Target, the bacterial arginine repressor: MPDKNQPARLEAIKKLLRETLISDQKTLVSLLKTQFGIETNQPVLSRDLRRLGVSKKEINQEMFYALPDLDIRIELIKQAIIEIKYNEALIVIKTHPGLAAFIGDYIDQETELDILGCLAGENIVFITCHSIKNIQKTYEMICQKLHFKKNAS

Starting nanobody binder, numbered sequentially along the chain: QVQLQESGGGLVQAGGSLRLSCAASGRTSGISIMGWYRQAPGKERELVATIFTDGSAFYADSVRGRFTIARDNAKNTVYLQMNSLNPEDTAVYYCNAFVRNLLGGRYPIYWGQGTQVTVSS

Predicted structure:
Amino acid sequence: MPDKNQPARLEAIKKLLRETLISDQKTLVSLLKTQFGIETNQPVLSRDLRRLGVSKKEINQEMFYALPDLDIRIELIKQAIIEIKYNEALIVIKTHPGLAAFIGDYIDQETELDILGCLAGENIVFITCHSIKNIQKTYEMICQKLHFKKNAS
Amino acid sequence: QVQLQESGGGLVQAGGSLRLSCAASGRTSGISIMGWYRQAPGKERELVATIFTDGSAFYADSVRGRFTIARDNAKNTVYLQMNSLNPEDTAVYYCNAFVRNLLGGRYPIYWGQGTQVTVSS
């Protein structure tokens, strides 16, 4: 493809890498074609990725492309969480299958949270708070630490 | 897994407008990118418009300025407003959805059954 299409192609690559986690060039070539109508190949894409400063980062035993200004660990957290809710006693995080342990490990490392502990299954994390009197504040801190934005309704 | 149902197609005179809808159901929480494609008889399926979770959109040159894609993330529904239709817009219109695969591997894309749009001269 001619270099005069490069600005649009670079913008499309950045959009895809921010929208979802991508681990190989074949997938990126396919998405550029199907979602943007942009024809490209791996040699051109490899040069584009170098121009963008894209690197591969390992998170949760998988390698993902990362833009220089993108924290892939945080992006995986954002995309793993389906919802976070609480009642009078527990905070419950629902995740995509296979990602609850990753979220639980992240929470266990947060020393600023006022929690007694958490239990992660395949797609759910249960969190117990040190004090139920403050459960709403703990919920809000957890949402902040996990970069979770509640839906407007 | 994810089911997509298009609606809103039909017969319209040249210069008219139609609004297509596509509702997603099933395991929709992983839907990232949605789009509209079309296929005229004897032609390959072609991209019409793509929309991302943040509402930004991309349009094929043939429809830019005439068509508008929008999405309602809460309802998992994507819309295509088609204005200034001409007979060359006649096609079966398909909705698709790209679902994120956060554990690596294949990236599933789901397609609707299609809705016919016919533009008479």

All structures and binding outcomes here are computed predictions, not measurements.

## Candidate 1

With phenylalanine 58 to tyrosine, asparagine 96 to tyrosine and tyrosine 107 to glutamine, the binder's predicted affinity falls. It docks differently: position 58 leaves target Phe36 for Gln79 and His96, while binder Tyr96 and Gln107 meet target Leu76 and Phe102, respectively. No single edit can be blamed. The starting design remains the parent, the best so far, on which the next edits are made.

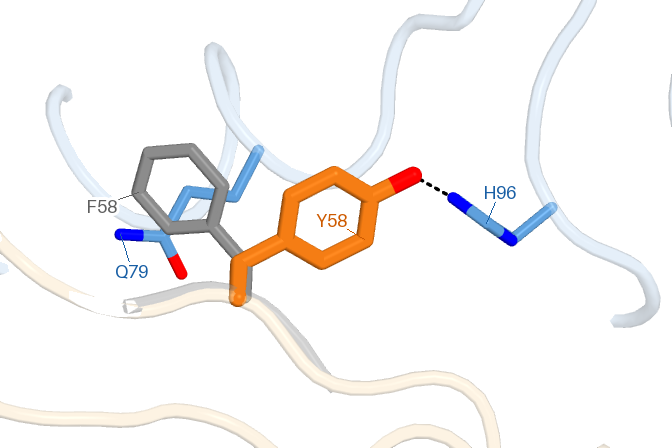
Phenylalanine 58 (gray) to tyrosine (orange) near target Gln79 and His96 (blue), with the old binder overlaid on the new pose. In every panel, a dashed line is a polar contact in that particular model; a bond that most other predictions lack is treated as absent in the text.

## Candidate 2

With threonine 53 to serine, phenylalanine 58 to tyrosine and tyrosine 107 to glutamine, the binder is predicted to bind more tightly. Ser53 loses threonine's packing on target Glu19 but keeps the hydrogen bonds. Tyr58 stays against target Phe36, and Gln107 only grazes target Leu21 and its neighbors. The gain may come from the framework, where Tyr37 now bonds to the backbone of target Lys33 and Leu47 meets target Gln35 and Gly37. This becomes the parent.

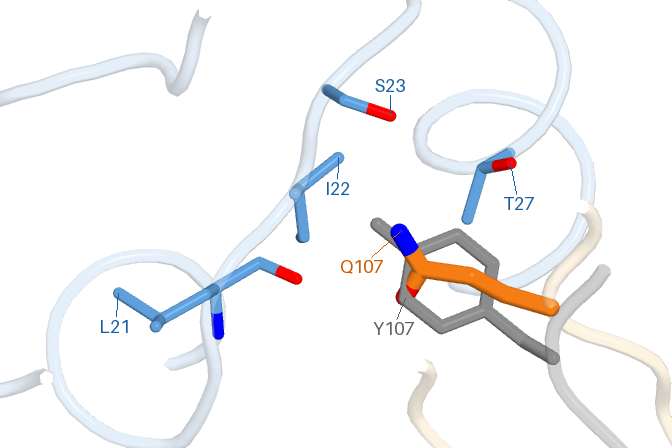
Tyrosine 107 to glutamine beside target Leu21, Ile22, Ser23 and Thr27.

## Candidate 3

Changing phenylalanine 52 to leucine, tyrosine 58 to phenylalanine and glutamine 107 to tyrosine seems to hurt predicted binding badly. The binder relocates, taking position 52 away from target Lys15, Glu19 and Phe36. The other two edits restore starting residues, so losing the broad Phe52 ring is the likeliest cause.

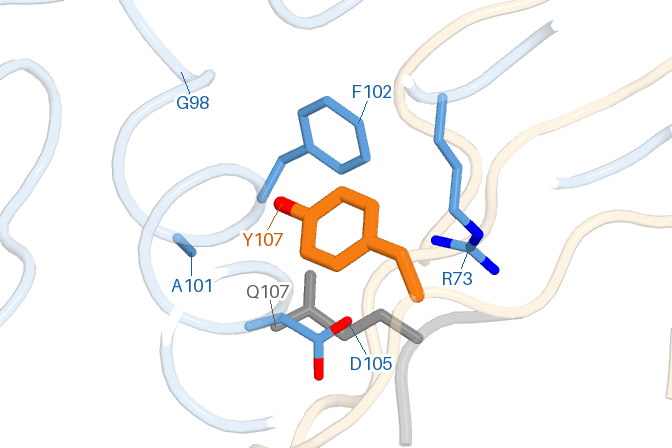
Glutamine 107 to tyrosine near target Arg73, Phe102 and Asp105, with the old binder overlaid on the new pose.

## Candidate 4

With threonine 50 to asparagine and asparagine 96 to tyrosine, predicted affinity falls sharply. In the parent, both positions face target Gln35, and Thr50 hydrogen-bonds to it. The edited binder cannot be placed reliably, so there are no new contacts to explain the loss.

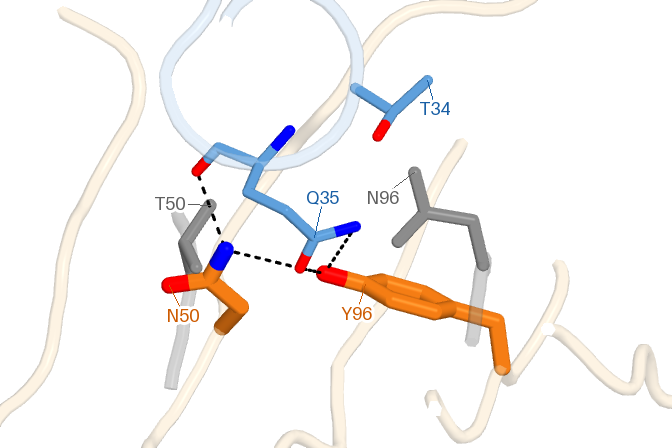
Threonine 50 to asparagine and asparagine 96 to tyrosine, with target Thr34 and Gln35.

## Candidate 5

With threonine 50 to asparagine, phenylalanine 98 to leucine and arginine 106 to glutamate, the modelled binder appears to bind far more tightly. Asn50 preserves the hydrogen bonds to target Gln35. Leu98 keeps target Leu31 but releases Thr20 and Thr27, and Glu106 only brushes target Lys26 and Thr27.

Binder Arg100 gains a salt bridge to target Glu19 and a hydrogen bond to its backbone, while binder Leu102 reaches target Ala80. The smaller residue at 98 may let CDR3 settle closer, though no edit is isolated. All three carry forward.

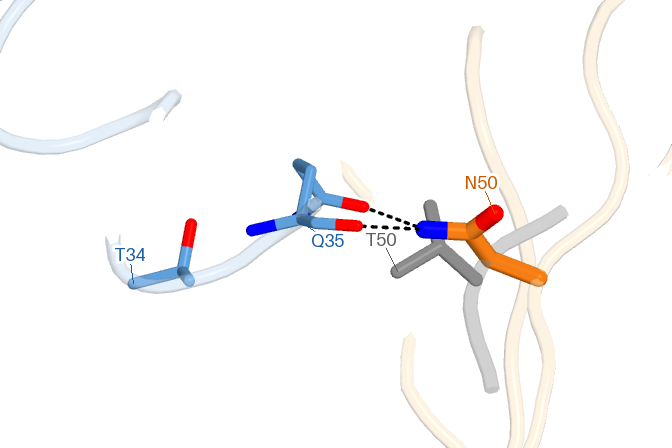
Threonine 50 to asparagine beside target Thr34 and Gln35.

## Candidate 6

Changing arginine 100 to valine and glycine 105 to glutamate seems to hurt predicted binding greatly. Val100 rests against target Thr20, Leu21 and Gln79, but has no polar group to replace arginine's bonds to Glu19 and Gln79. Position 105 also loses its backbone hydrogen bond to target Ser23.

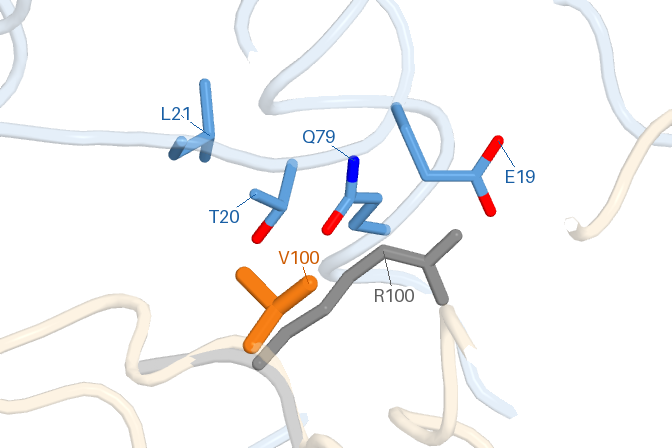
Arginine 100 to valine among target Glu19, Thr20, Leu21 and Gln79.

## Candidate 7

With glycine 30 to tyrosine, leucine 103 to asparagine and glutamine 107 to tyrosine, computed affinity drops steeply. Tyr30 adds packing against target Ile82 and His96, and Tyr107 keeps the hydrogen bonds to target Thr20 and Leu21. However, polar Asn103 leaves target Leu99, and binder Leu102 loses target Ala80. The lost hydrophobic contact plausibly outweighs the added rings.

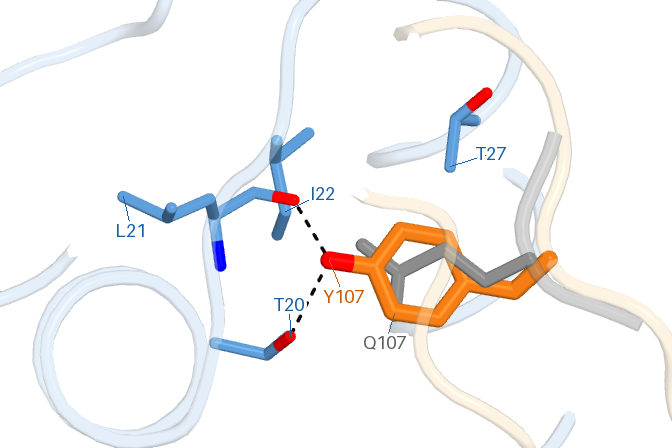
Glutamine 107 to tyrosine beside target Thr20, Leu21, Ile22 and Thr27.

## Candidate 8

With serine 32 to threonine, tyrosine 58 to tryptophan and asparagine 101 to threonine, the binder is expected to bind much less tightly. Trp58 keeps target Phe36 and extends to Ala8 and Ala12, while position 101 stays peripheral. The trouble seems to lie at target Glu19: binder Thr32 scarcely reaches it, Arg100 loses its salt bridge, and the similarly negative Asp54 comes close.

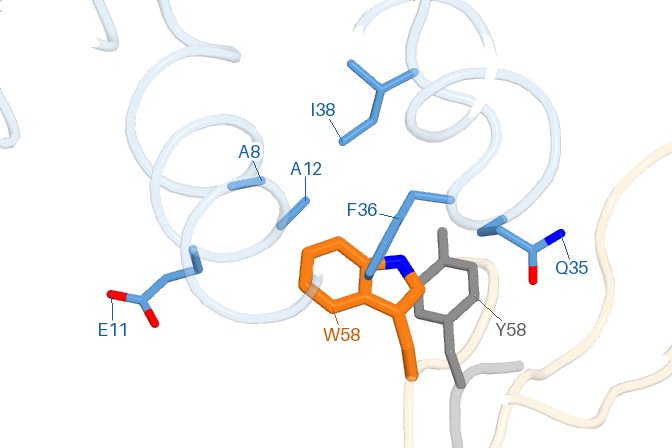
Tyrosine 58 to tryptophan near target Ala8, Ala12 and Phe36.

## Candidate 9

Changing serine 53 to threonine and asparagine 96 to tyrosine seems to help predicted binding. Thr53, with its extra methyl, regains packing on target Glu19 and keeps the hydrogen bonds. Tyr96 lies against and hydrogen-bonds to target Gln35, which asparagine hardly reaches. These gains apparently outweigh the loss of binder Asp54's salt bridge to target Lys15.

Both edits enter the parent. Asn50 and Tyr96 fare poorly together in candidate 4, so their value seems to depend on the surrounding sequence.

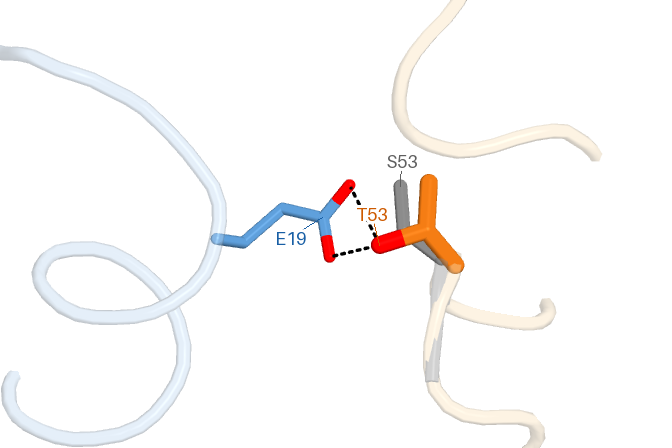
Serine 53 to threonine beside target Glu19.

## Candidate 10

With aspartate 54 to lysine, asparagine 101 to glutamine and leucine 103 to tyrosine, predicted affinity falls a long way. The binder takes another pose, with Lys54 paired to target Glu122 and Gln101 skimming target Asp105. Position 103 gives up target Gly98 and Leu99 and finds no stable partner. Either the charge reversal or the bulkier ring could drive the move.

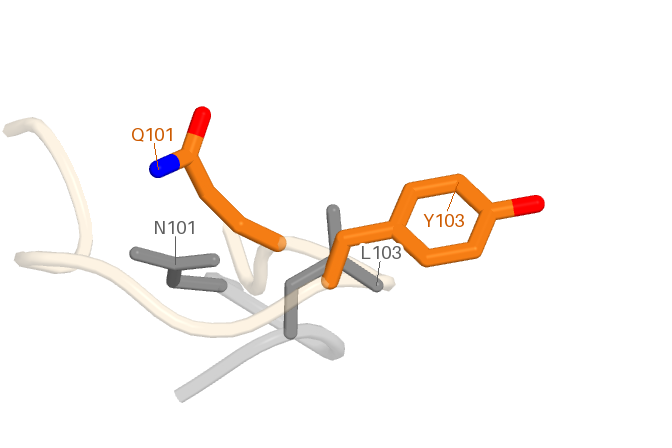
Leucine 103 to tyrosine and asparagine 101 to glutamine, with the old binder overlaid on the new pose and no target residue near enough to draw.

## Candidate 11

With glycine 30 to proline, arginine 100 to asparagine and leucine 102 to isoleucine, the modelled binder appears to bind far less tightly. Pro30 meets target Gln79, but short, neutral Asn100 loses target Glu19. Of the target patch formed by Leu76, Gln79, Ala80, His96 and Leu99, binder Ile102 retains only His96, perhaps because it branches nearer the backbone than leucine.

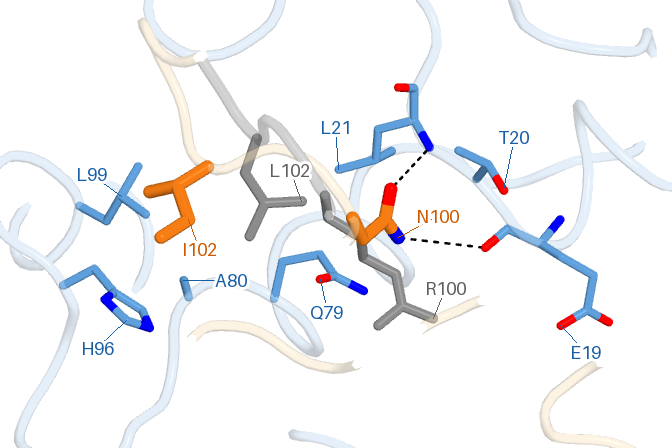
Leucine 102 to isoleucine and arginine 100 to asparagine, with target Glu19, Gln79, His96 and Leu99.

## Candidate 12

Changing serine 32 to histidine, phenylalanine 52 to tryptophan and serine 56 to aspartate seems to hurt predicted binding. His32 bonds to target Thr20, Trp52 adds target Leu16, and Asp56 forms a salt bridge with target Lys15. Yet target Glu19 loses its hydrogen bonds from binder positions 32 and 53, suggesting that the larger rings disturb a close fit.

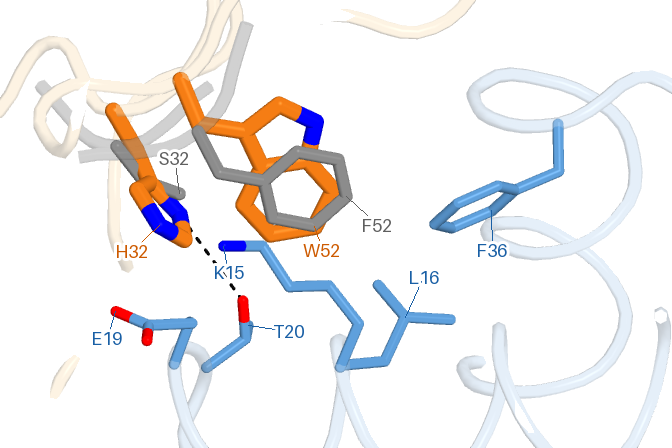
Phenylalanine 52 to tryptophan and serine 32 to histidine, with target Lys15, Leu16, Glu19, Thr20 and Phe36.

## Candidate 13

With threonine 53 to lysine, tyrosine 58 to threonine and glycine 105 to tyrosine, computed affinity plunges. In the parent, these positions hydrogen-bond to target Glu19, Phe36 and Ser23, respectively. No dependable pose emerges, so the loss of those attachments is only an inferred cause.

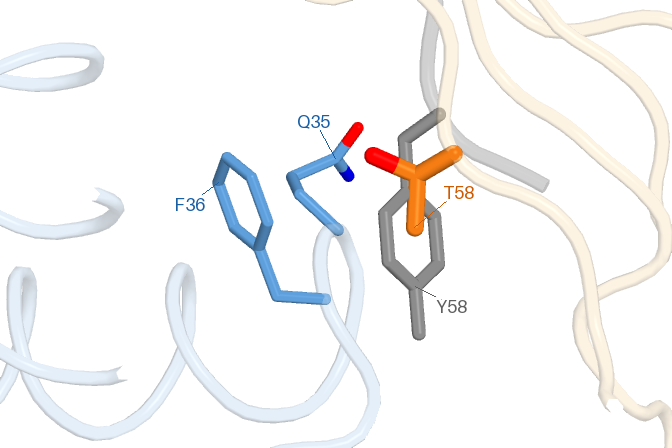
Tyrosine 58 to threonine, with target Gln35 and Phe36.

## Candidate 14

With isoleucine 33 to asparagine, threonine 53 to arginine and serine 56 to aspartate, the binder is predicted to bind much more weakly. Asn33 bonds to target Gln35 and Asp56 pairs with target Lys15, but binder positions 33 and 53 both lose target Glu19. Despite its complementary charge, arginine is probably too long to replace threonine here.

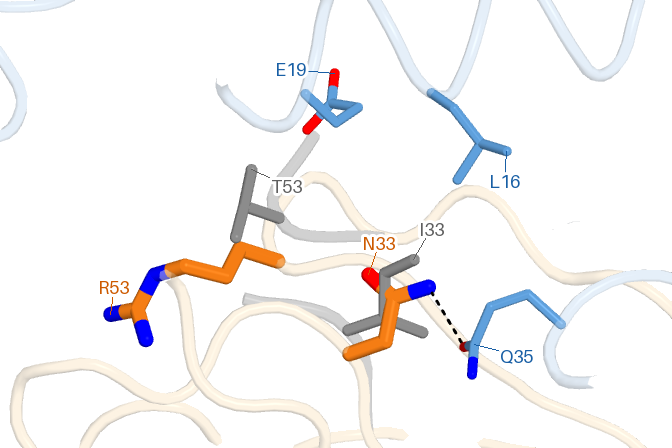
Isoleucine 33 to asparagine and threonine 53 to arginine, with target Leu16, Glu19 and Gln35.

## Candidate 15

Changing serine 32 to proline, leucine 98 to isoleucine and glycine 104 to asparagine seems to hurt predicted binding severely. Pro32 cannot donate serine's hydrogen bond to target Glu19. Ile98 adds target Gln35, while Asn104 makes no lasting contact. The pose shifts and binder Thr53 loses its backbone bond to target Glu19, possibly because adding proline and removing glycine constrain the loops.

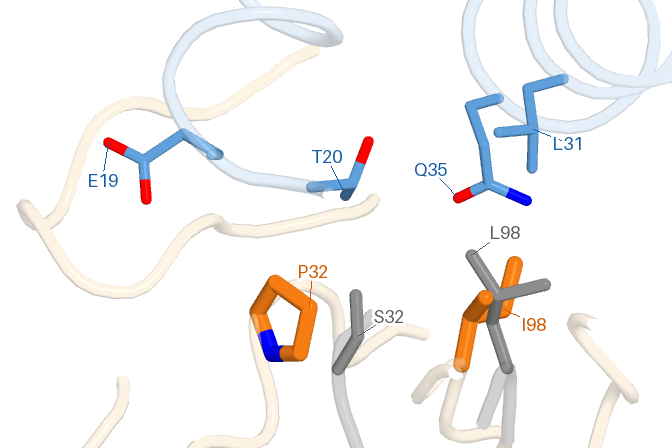
Serine 32 to proline and leucine 98 to isoleucine, with target Glu19, Thr20, Leu31 and Gln35.

## Candidate 16

With serine 29 to aspartate, arginine 100 to leucine and leucine 102 to isoleucine, predicted affinity falls heavily. Position 29 remains at the edge of the interface. Leu100 trades arginine's bonds to target Glu19 and Gln79 for packing against Thr20 and Leu31, and binder Ile102 loses target Leu76 and Ala80. As in candidate 11, both losses probably contribute.

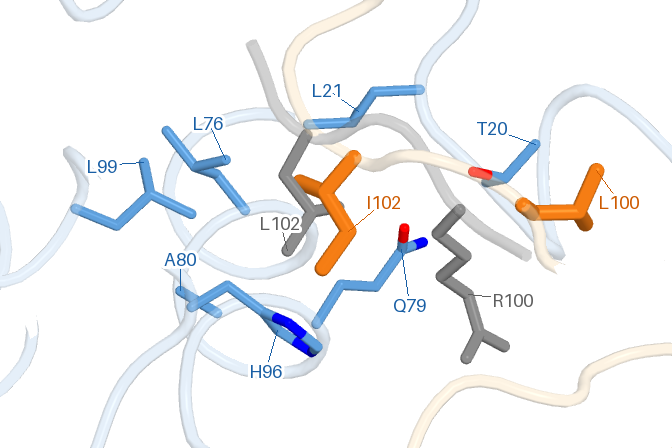
Leucine 102 to isoleucine and arginine 100 to leucine, with target Thr20, Leu76, Gln79, Ala80, His96 and Leu99.

## The best design

Candidate 9 is the best overall, with predicted binding far stronger than the start's. It carries threonine 50 to asparagine, phenylalanine 58 to tyrosine, asparagine 96 to tyrosine, phenylalanine 98 to leucine, arginine 106 to glutamate and tyrosine 107 to glutamine.

Final sequence: QVQLQESGGGLVQAGGSLRLSCAASGRTSGISIMGWYRQAPGKERELVANIFTDGSAYYADSVRGRFTIARDNAKNTVYLQMNSLNPEDTAVYYCYALVRNLLGGEQPIYWGQGTQVTVSS

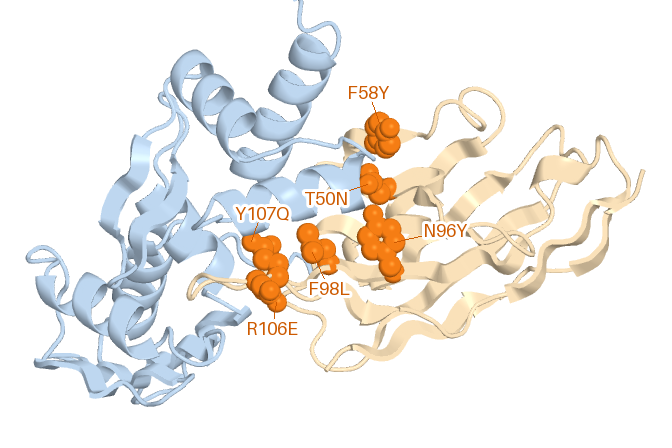
The final complex, with the target pale blue, the binder pale orange and side chains that differ from the start as orange spheres.

## What the target wants

Because the edits come in groups, preferences at single positions are inferences. The predictions chiefly favor a binder that surrounds target Glu19, using small hydroxyl side chains at 32 and 53, packing from Ile33 and Phe52, and a salt bridge from Arg100.

At target Gln35 and Phe36, they favor a hydrogen-bonding residue at binder position 50, tyrosine or phenylalanine at 58 and, in a suitable background, tyrosine at 96. Leucine suits position 98 against target Leu31, and positions 102 and 103 against the patch around target Leu99. Binder Gly105 and Gln107 supply hydrogen bonds along the target's Thr20 to Ser23 loop.

The predictions disfavor replacing the binder's Arg100, Leu102 or Leu103, placing long basic residues at 53, or bringing its Asp54 close to target Glu19. Larger rings and salt bridges to target Lys15 do not compensate when the contacts around Glu19 weaken.